# A nanobody against an SCP2 domain-containing protein

The nanobody covers a largely hydrophobic patch on an SCP2 domain-containing protein from Actinomycetota. Two helical stretches supply phenylalanines and leucines, flanked by arginines, while a strand between them offers backbone groups and an aspartate.

Target sequence: MATVDECRVALRKLGEQFDEVDQASRSKHVVERSISCHIRDLGVTFYGRIHHGGLGPFDDSPPAGGGPAEVKLTIGSDDLVSLVNGELDMGRAVFSGRVKIDASFGDLLRLRKLL

Starting nanobody: EVQLLESGGGEVQPGGSLRLSCAASGFDGPFLAMSWYRQAPGKQREWVSTILVNGKTYYAESVKGRFTISRDNAKNTLYLQMSSLRAEDTAVYYCAASSNPSSPVFPPAEEDYDYWGQGTLVTVKP

Computed backbone of the complex, before any changes:
């Protein structure tokens, strides 16, 4: 069971990995989306944004307006750490239900490099 | 090599039910989208239903409420449960899969599907 601080570090690493993938396959279509990451076993939720320059930063402040995030992730604390360490295949984890991702079809296409 | 193999087609009376299966083999990961399409004689192929990697499902209006798409992750098999069948449901049904659709337009264009099965015939008697 990872700590809240370990999850913050993992999310920062995930954002760095996303930036590397986005740069290699950069799209001219920039669509901003809110994203949340709920840590199932810790009961905390982190919030960030998907934008042209990357993913993040994440913090514990819900977006202004109070609505649900447009992309919602639910993951265990240990699985989040495993994901950013390259020990968990995101696509297989989503397919099996180990990681839950609530997103529109268009947003899944934008995230397909993580899958 | 990736192969999609449909089965379960046949003849049925109006109001009847059939369950189509599509067994996927040769692919080492989940597809982003799997879909059913159908083509009636002399008509263009039309989209029927889609299931996404995250489990979300979508249906054409003509089948909504009568057809259910599902999958069995352990068997790597896609299903289409068809009920309340009508004569206009007569068609060859195709299974299709995509790992990298090019557009957020839903449903994806047919050219975004990397793999297609050969089809299974469903005949609803008049």
């Amino acid at each position: 069971m990872a700590t809240v601080d370990e999850c913050r570090v993992a999310l920062r690493k995930l954002g760095e990995q996303f930036d590397e993938v986005d740069q290699a396959s950069r799209s001219k279509h920039v669509v901003e989306r809110s994203i949340s990451c709920h840590i199932r076993d810790l009961g905390v939720t982190f919030y960030g944004r998907i934008h042209h320059g990357g993913l993040g930063p994440f913090d514990d402040s819900p977006p202004a307006g109070g609505g649900p995030a447009e992309v919602k992730l639910t993951i265990g604390s240990d699985d989040l750490v495993s994901l950013v360490n390259g020990e968990l295949d995101m696509g297989r984890a989503v397919f099996s239900g180990r990681v839950k991702i609530d997103a529109s079809f268009g947003d899944l296409l934008r995230l397909r490099k993580l899958l | 090599e990736v192969q999609l193999l449909e089965s379960g087609g046949g003849e049925v009376q109006p109001g009847g039910s059939l369950r189509l299966s599509c067994a996927a083999s040769g692919f080492d990961g989940p597809f982003l989208a799997m879909s059913w399409y159908r083509q009636a004689p002399g008509k263009q192929r039309e989209w029927v239903s889609t299931i996404l990697v995250n489990g979300k499902t979508y249906y054409a209006e003509s089948v909504k409420g009568r057809f259910t798409i599902s999958r069995d992750n352990a068997k790597n098999t896609l299903y289409l449960q068809m009920s309340s069948l009508r004569a206009e449901d007569t068609a060859v049904y195709y299974c299709a899969a995509s790992s990298n659709p090019s557009s957020p337009v839903f449903p994806p264009a047919e050219e975004d599907y990397d793999y297609w099965g050969q089809g299974t015939l469903v005949t609803v008697k008049p």

Every structure here, and every gain, loss or unchanged result, is a computational estimate rather than a measurement. Numbering runs sequentially along each chain, not by an antibody scheme. Each trial is made from and compared with the best design so far, called the parent.

## The strand edge and the CDR3 loop

Trial 1 combines Asn54→Arg with Ser103→Ala and ranks far worse than the starting design. In the parent, CDR2's Asn54 hydrogen-bonds to the backbone of target Ile101 and rests against Leu108, while CDR3's Ser103 only grazes target Phe105 and Leu109. The variant has no reliable placement. Arginine may be too long for the site beside the strand, but either mutation could be responsible.

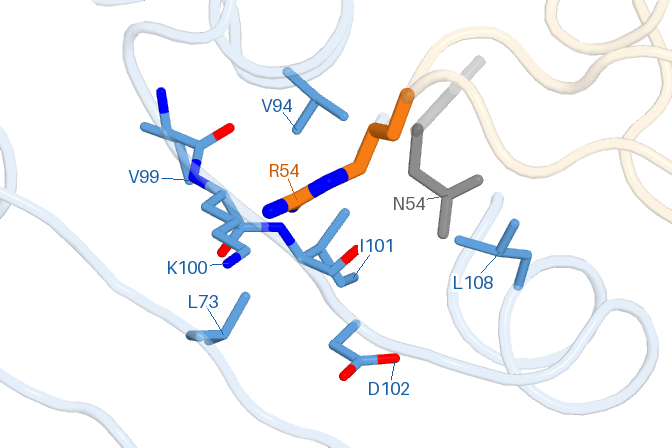
Asn54→Arg on the parent's pose near target Ile101 and Leu108, with the old side chain gray, the new one orange and target residues blue. Dashes in these pictures mark polar contacts in a single prediction; some don't hold up in repeat predictions, and the text doesn't count them.

In trial 2, Pro108→Trp is predicted to impair binding severely. This CDR3 proline lies against target Phe105, and with tryptophan no convincing complex emerges. The indole may crowd the phenylalanine, or the loop may need proline's rigidity.

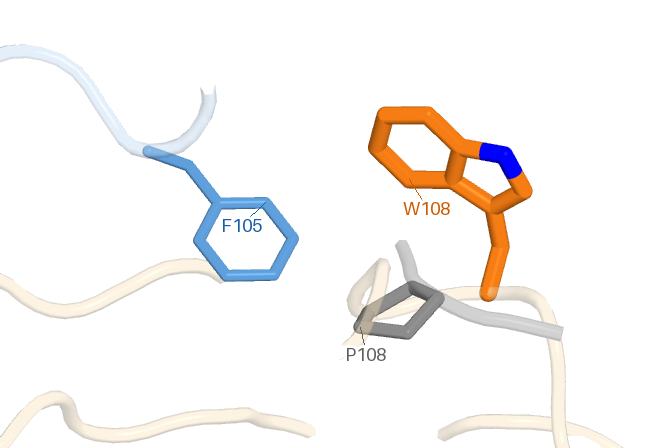
Pro108→Trp on the parent's pose, beside target Phe105.

Trial 3 pairs Pro104→Leu with Pro108→Phe and scores far below the parent. The prolines meet target Leu109 and Phe105, respectively, and without them the binding mode is uncertain. Both replacements are hydrophobic, so hydrophobicity alone seems insufficient here.

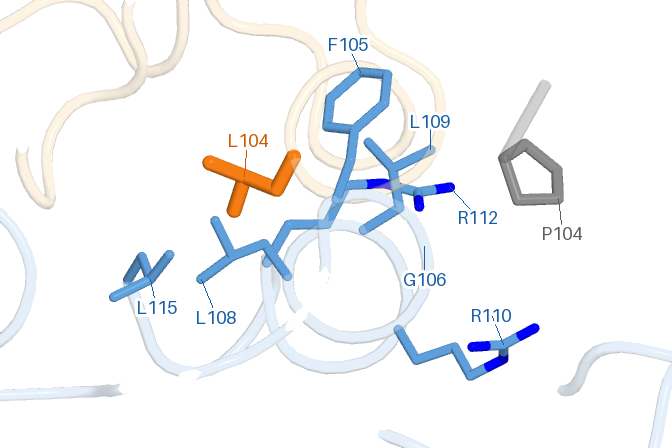
Pro104→Leu on the parent's pose, near target Phe105, Leu109 and Arg112.

Lys56→Met, in trial 4, is disfavored by the calculation. The CDR2 lysine forms a salt bridge with target Asp102 and a hydrogen bond to the backbone of Ala103. Methionine has similar reach but lacks the charged amine, which plausibly explains why the variant cannot be placed with confidence.

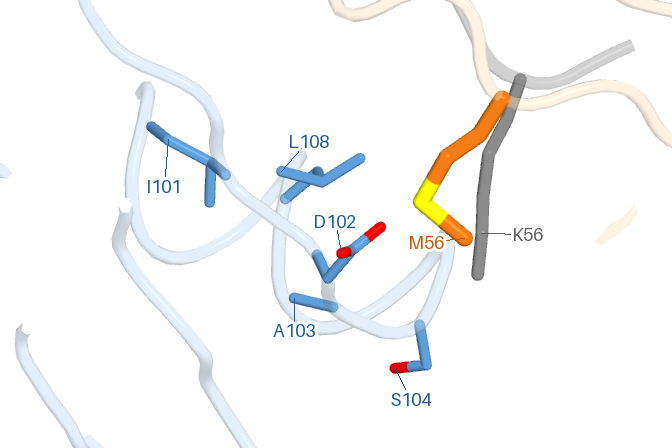
Lys56→Met beside target Ile101, Asp102 and Ala103.

## CDR1 and CDR3 along the helices

Trial 5 introduces Asp28→Glu and Ser98→Ile, which together are predicted to improve binding. In CDR1, Glu28 keeps the backbone hydrogen bond to target Arg92 but loses the aspartate's salt bridge. In CDR3, Ile98 brushes target Phe105, where serine made no lasting contact. Hydrogen bonds from binder Lys56 to target Ala103 and from binder Asn100 to target Arg112 also disappear. The contacts do not explain the gain, and neither mutation can be credited alone. Both pass into the new parent.

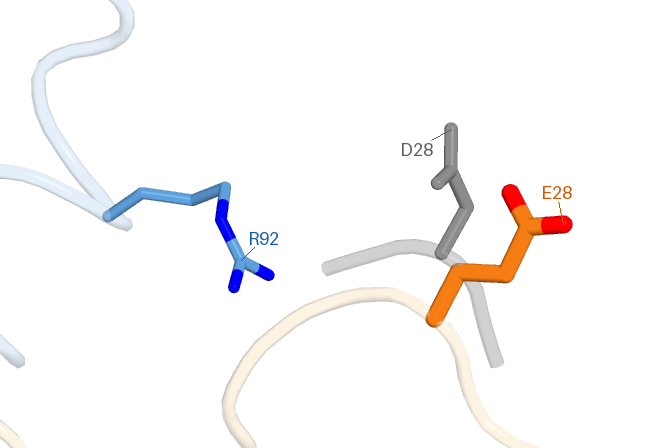
Asp28→Glu beside target Arg92.

With Ser103→Leu, trial 6 ranks far worse. The serine only skims target Phe105 and Leu109, yet leucine leaves the nanobody without a dependable position. A small polar residue may be needed for the loop's shape, or for lack of room.

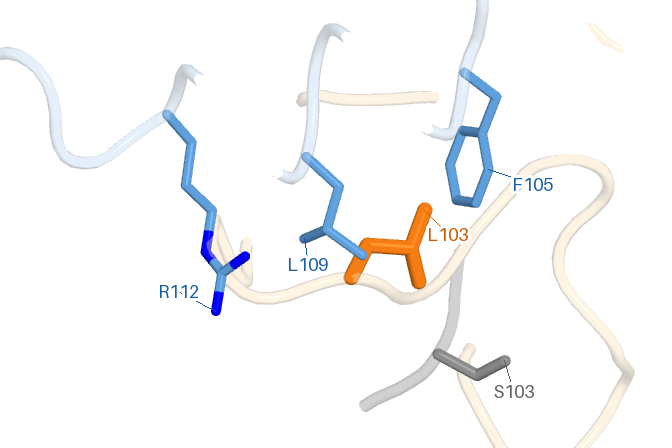
Ser103→Leu on the parent's pose, near target Phe105, Leu109 and Arg112.

Trial 7, Asn54→His with Pro104→Tyr, scores below the parent. The nanobody sits differently. Asn54 hydrogen-bonds to the target backbone at Ile101 and Ala103, whereas histidine bonds to the backbone of Val94 and touches Gly97. Binder position 104 moves from target Leu109 to Gly91 and Arg92. These new contacts apparently do not make up for the old ones.

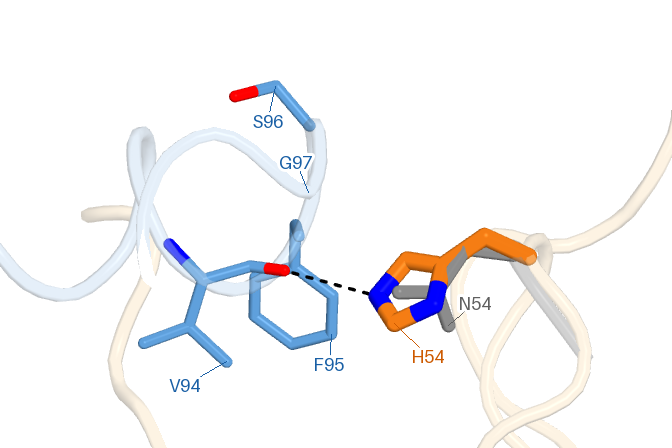
Asn54→His near target Val94, Phe95 and Gly97, with the parent laid onto the new pose.

In trial 8, Pro104→Gln is predicted to impair binding. Glutamine stays against target Leu109 and adds a hydrogen bond to Arg110, and framework Arg71 gains one to the backbone of target Phe95. However, binder Asn54 no longer presses against target Ile101. That loss, or a more flexible CDR3, may outweigh the added bonds.

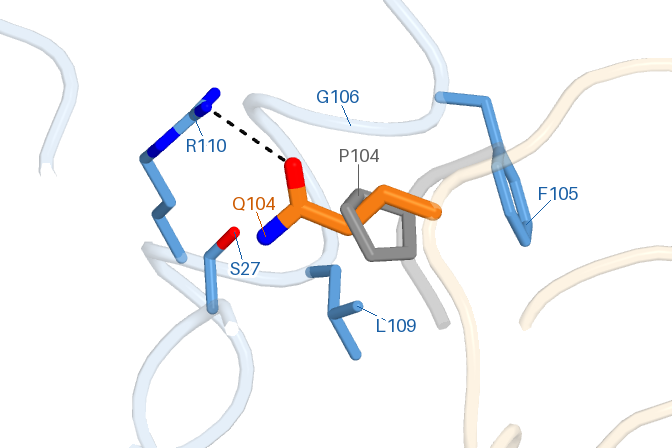
Pro104→Gln beside target Leu109 and Arg110.

## CDR2 between the helices and the strand

Trial 9 makes Val53→Ile and ranks better than the parent. Valine contacts target Phe95 and Leu108; isoleucine keeps both and also reaches Gly91 and Val94. The extra carbon probably fills this hydrophobic hollow more completely. Elsewhere, binder Arg71 gains a hydrogen bond to the backbone of target Phe95, and binder Leu32 eases away from target Phe105. This variant becomes the parent.

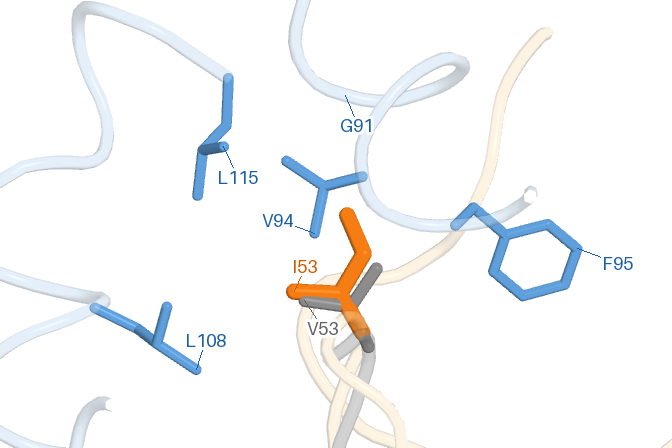
Val53→Ile among target Gly91, Val94, Phe95 and Leu108.

The calculation strongly disfavors trial 10, Ile53→His with Lys56→Met. In an altered pose, histidine makes only glancing contact with target Phe95. Methionine lies against target Lys100, and the salt bridge to Asp102 is gone. A polar ring probably suits the hollow poorly, although Lys56→Met already carried a cost alone.

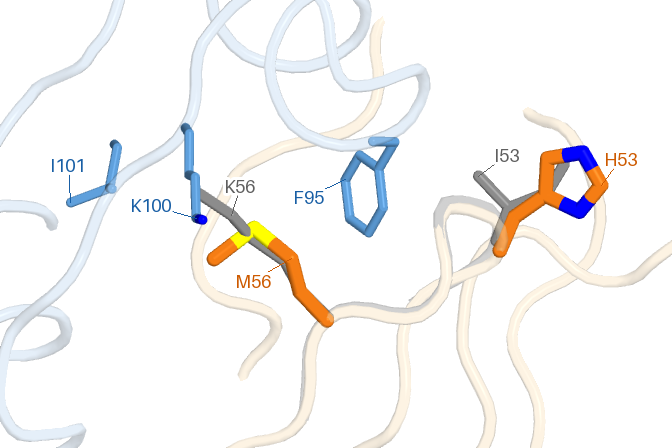
Ile53→His and Lys56→Met near target Phe95, Lys100 and Ile101, with the parent laid onto the new pose.

Lys56→Gln and Val105→Trp, in trial 11, score far below the parent. The nanobody shifts, and glutamine trades the salt bridge to target Asp102 for contact with Lys100 and a hydrogen bond to the Ile101 backbone. Binder Val105 only grazes target Phe105, whereas tryptophan leans on Arg112. Either lost charge or added bulk could drive the rearrangement.

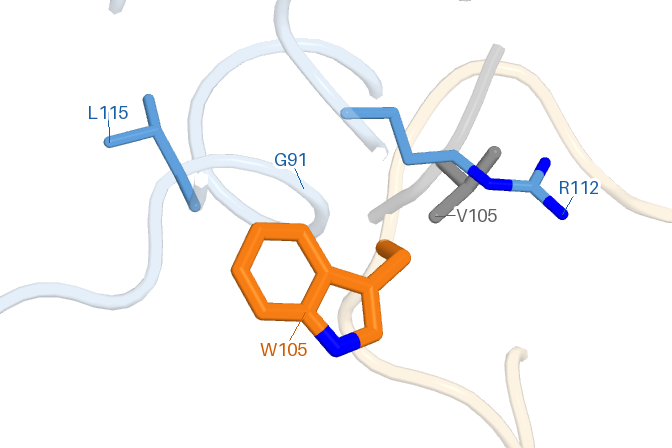
Val105→Trp near target Gly91, Arg112 and Leu115, with the parent laid onto the new pose.

Trial 12 combines Ile53→Val with Pro107→Leu and ranks far worse. No trustworthy complex is predicted. Valine shortens the side chain that fills the hollow, but earlier parents held a defined pose with it. Suspicion therefore also falls on the loss of Pro107, which has no persistent target contact but may shape CDR3.

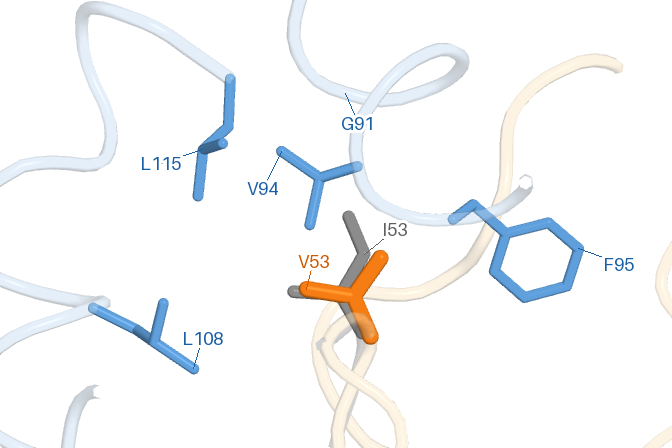
Ile53→Val on the parent's pose, among target Val94, Phe95 and Leu108.

## The helical faces and their flanking arginines

In trial 13, Pro30→Asp is predicted to impair binding greatly. The CDR1 proline nestles against target Gly91, Arg92 and Phe95, and the aspartate variant finds no reliable position. Despite the nearby arginine, this spot appears to suit a compact nonpolar ring better than a carboxylate.

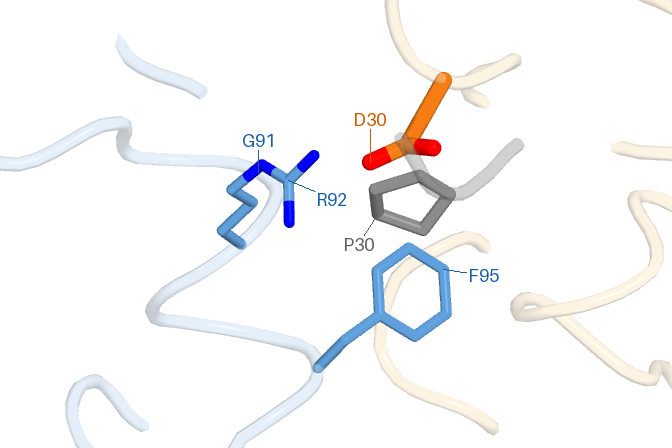
Pro30→Asp beside target Gly91, Arg92 and Phe95.

Trial 14, Lys56→Asn with Asn100→Asp, scores far below the parent. Asn56 makes no sustained contact, so the bridge to target Asp102 is lost. Binder position 100 exchanges the parent's hydrogen bond to target Arg112 for a salt bridge with Arg92. The new charge pair belongs to a different pose and apparently does not compensate.

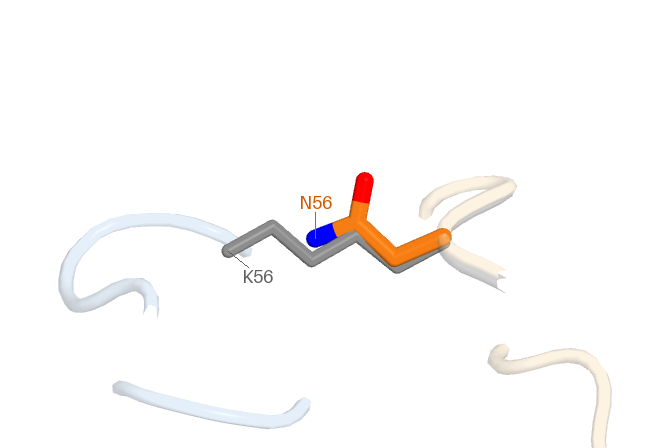
Lys56→Asn with the parent laid onto the new pose and no target residue close enough to draw.

Leu32→Met with Asn100→Tyr, in trial 15, ranks about level with the parent, which is retained. Methionine settles against target Leu108 and Leu115, which leucine only brushes. Tyrosine loses the hydrogen bond to target Arg112, and binder Pro30 loses contact with target Gly91. The gains and losses may cancel.

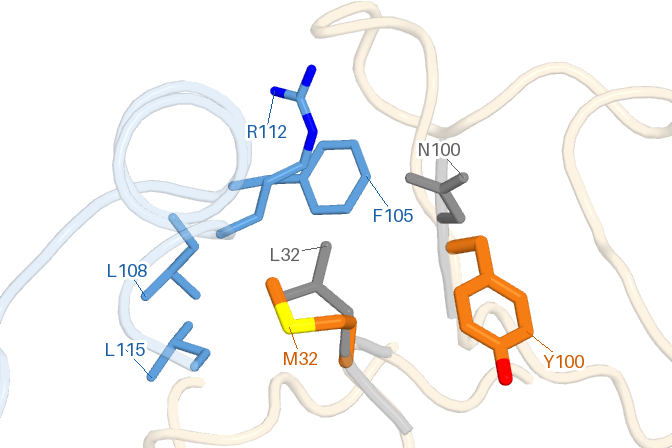
Leu32→Met and Asn100→Tyr near target Phe105, Leu108, Arg112 and Leu115.

Trial 16 pairs Leu32→Phe with Pro104→Val and is strongly disfavored by the calculation. In the parent, Leu32 lightly touches target Phe105, Leu108 and Leu115, and Pro104 rests on target Leu109. The variant cannot be placed reliably. Crowding by the aromatic ring and loss of the proline's constraint are both plausible causes.

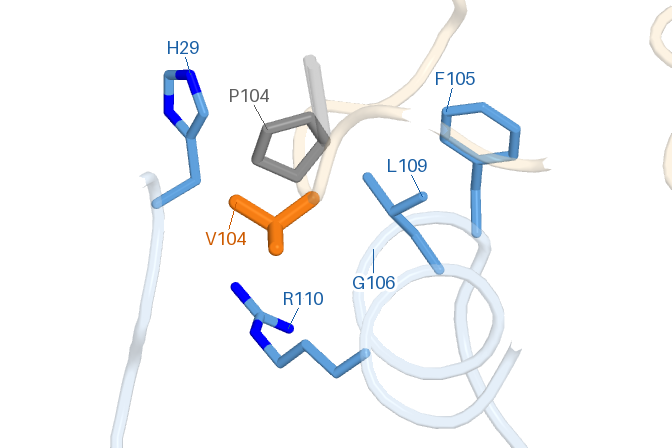
Pro104→Val on the parent's pose, near target Phe105, Leu109 and Arg110.

## The whole interface

The best design comes from trial 9 and carries Asp28→Glu, Val53→Ile and Ser98→Ile. It ranks far better than the start, and its interface is predicted with moderate confidence.

Final nanobody: EVQLLESGGGEVQPGGSLRLSCAASGFEGPFLAMSWYRQAPGKQREWVSTILINGKTYYAESVKGRFTISRDNAKNTLYLQMSSLRAEDTAVYYCAAISNPSSPVFPPAEEDYDYWGQGTLVTVKP

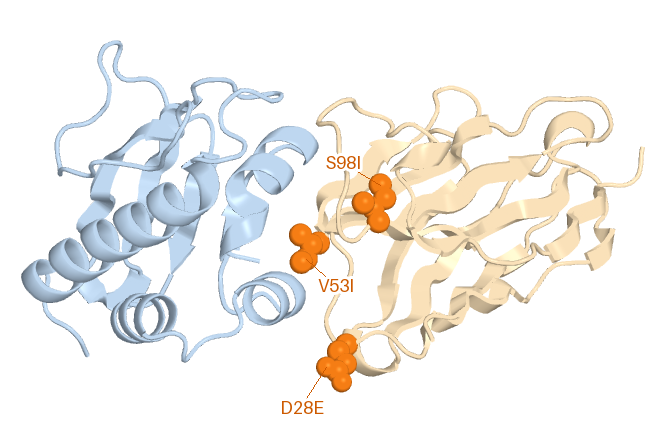
The final complex, with the target pale blue, the binder pale orange and the side chains that differ from the start as orange spheres.

The predictions favor close nonpolar packing around the target's Phe95 and Phe105. Binder Pro30, Ile53 and framework Arg71 and Asn73 surround Phe95, with isoleucine preferred over valine at 53. Binder Leu52, Pro101, Phe106 and Pro108 enclose Phe105, and Pro104 covers target Leu109. Binder Glu28 and Ile98 are favored as a pair, for unclear reasons.

Along the strand, the favored arrangement is polar: asparagine at binder position 54 bonds to the target backbone, and lysine at 56 pairs with target Asp102. The bond from binder Asn100 to target Arg112 looks more dispensable, at least alongside Met32.

The calculations argue against removing the charge at binder position 56, putting an acid at 30, adding bulk at 103, or replacing the CDR3 prolines at 104 and 108. They also favor keeping the pose, since every variant that adopts a different one ranks below its parent.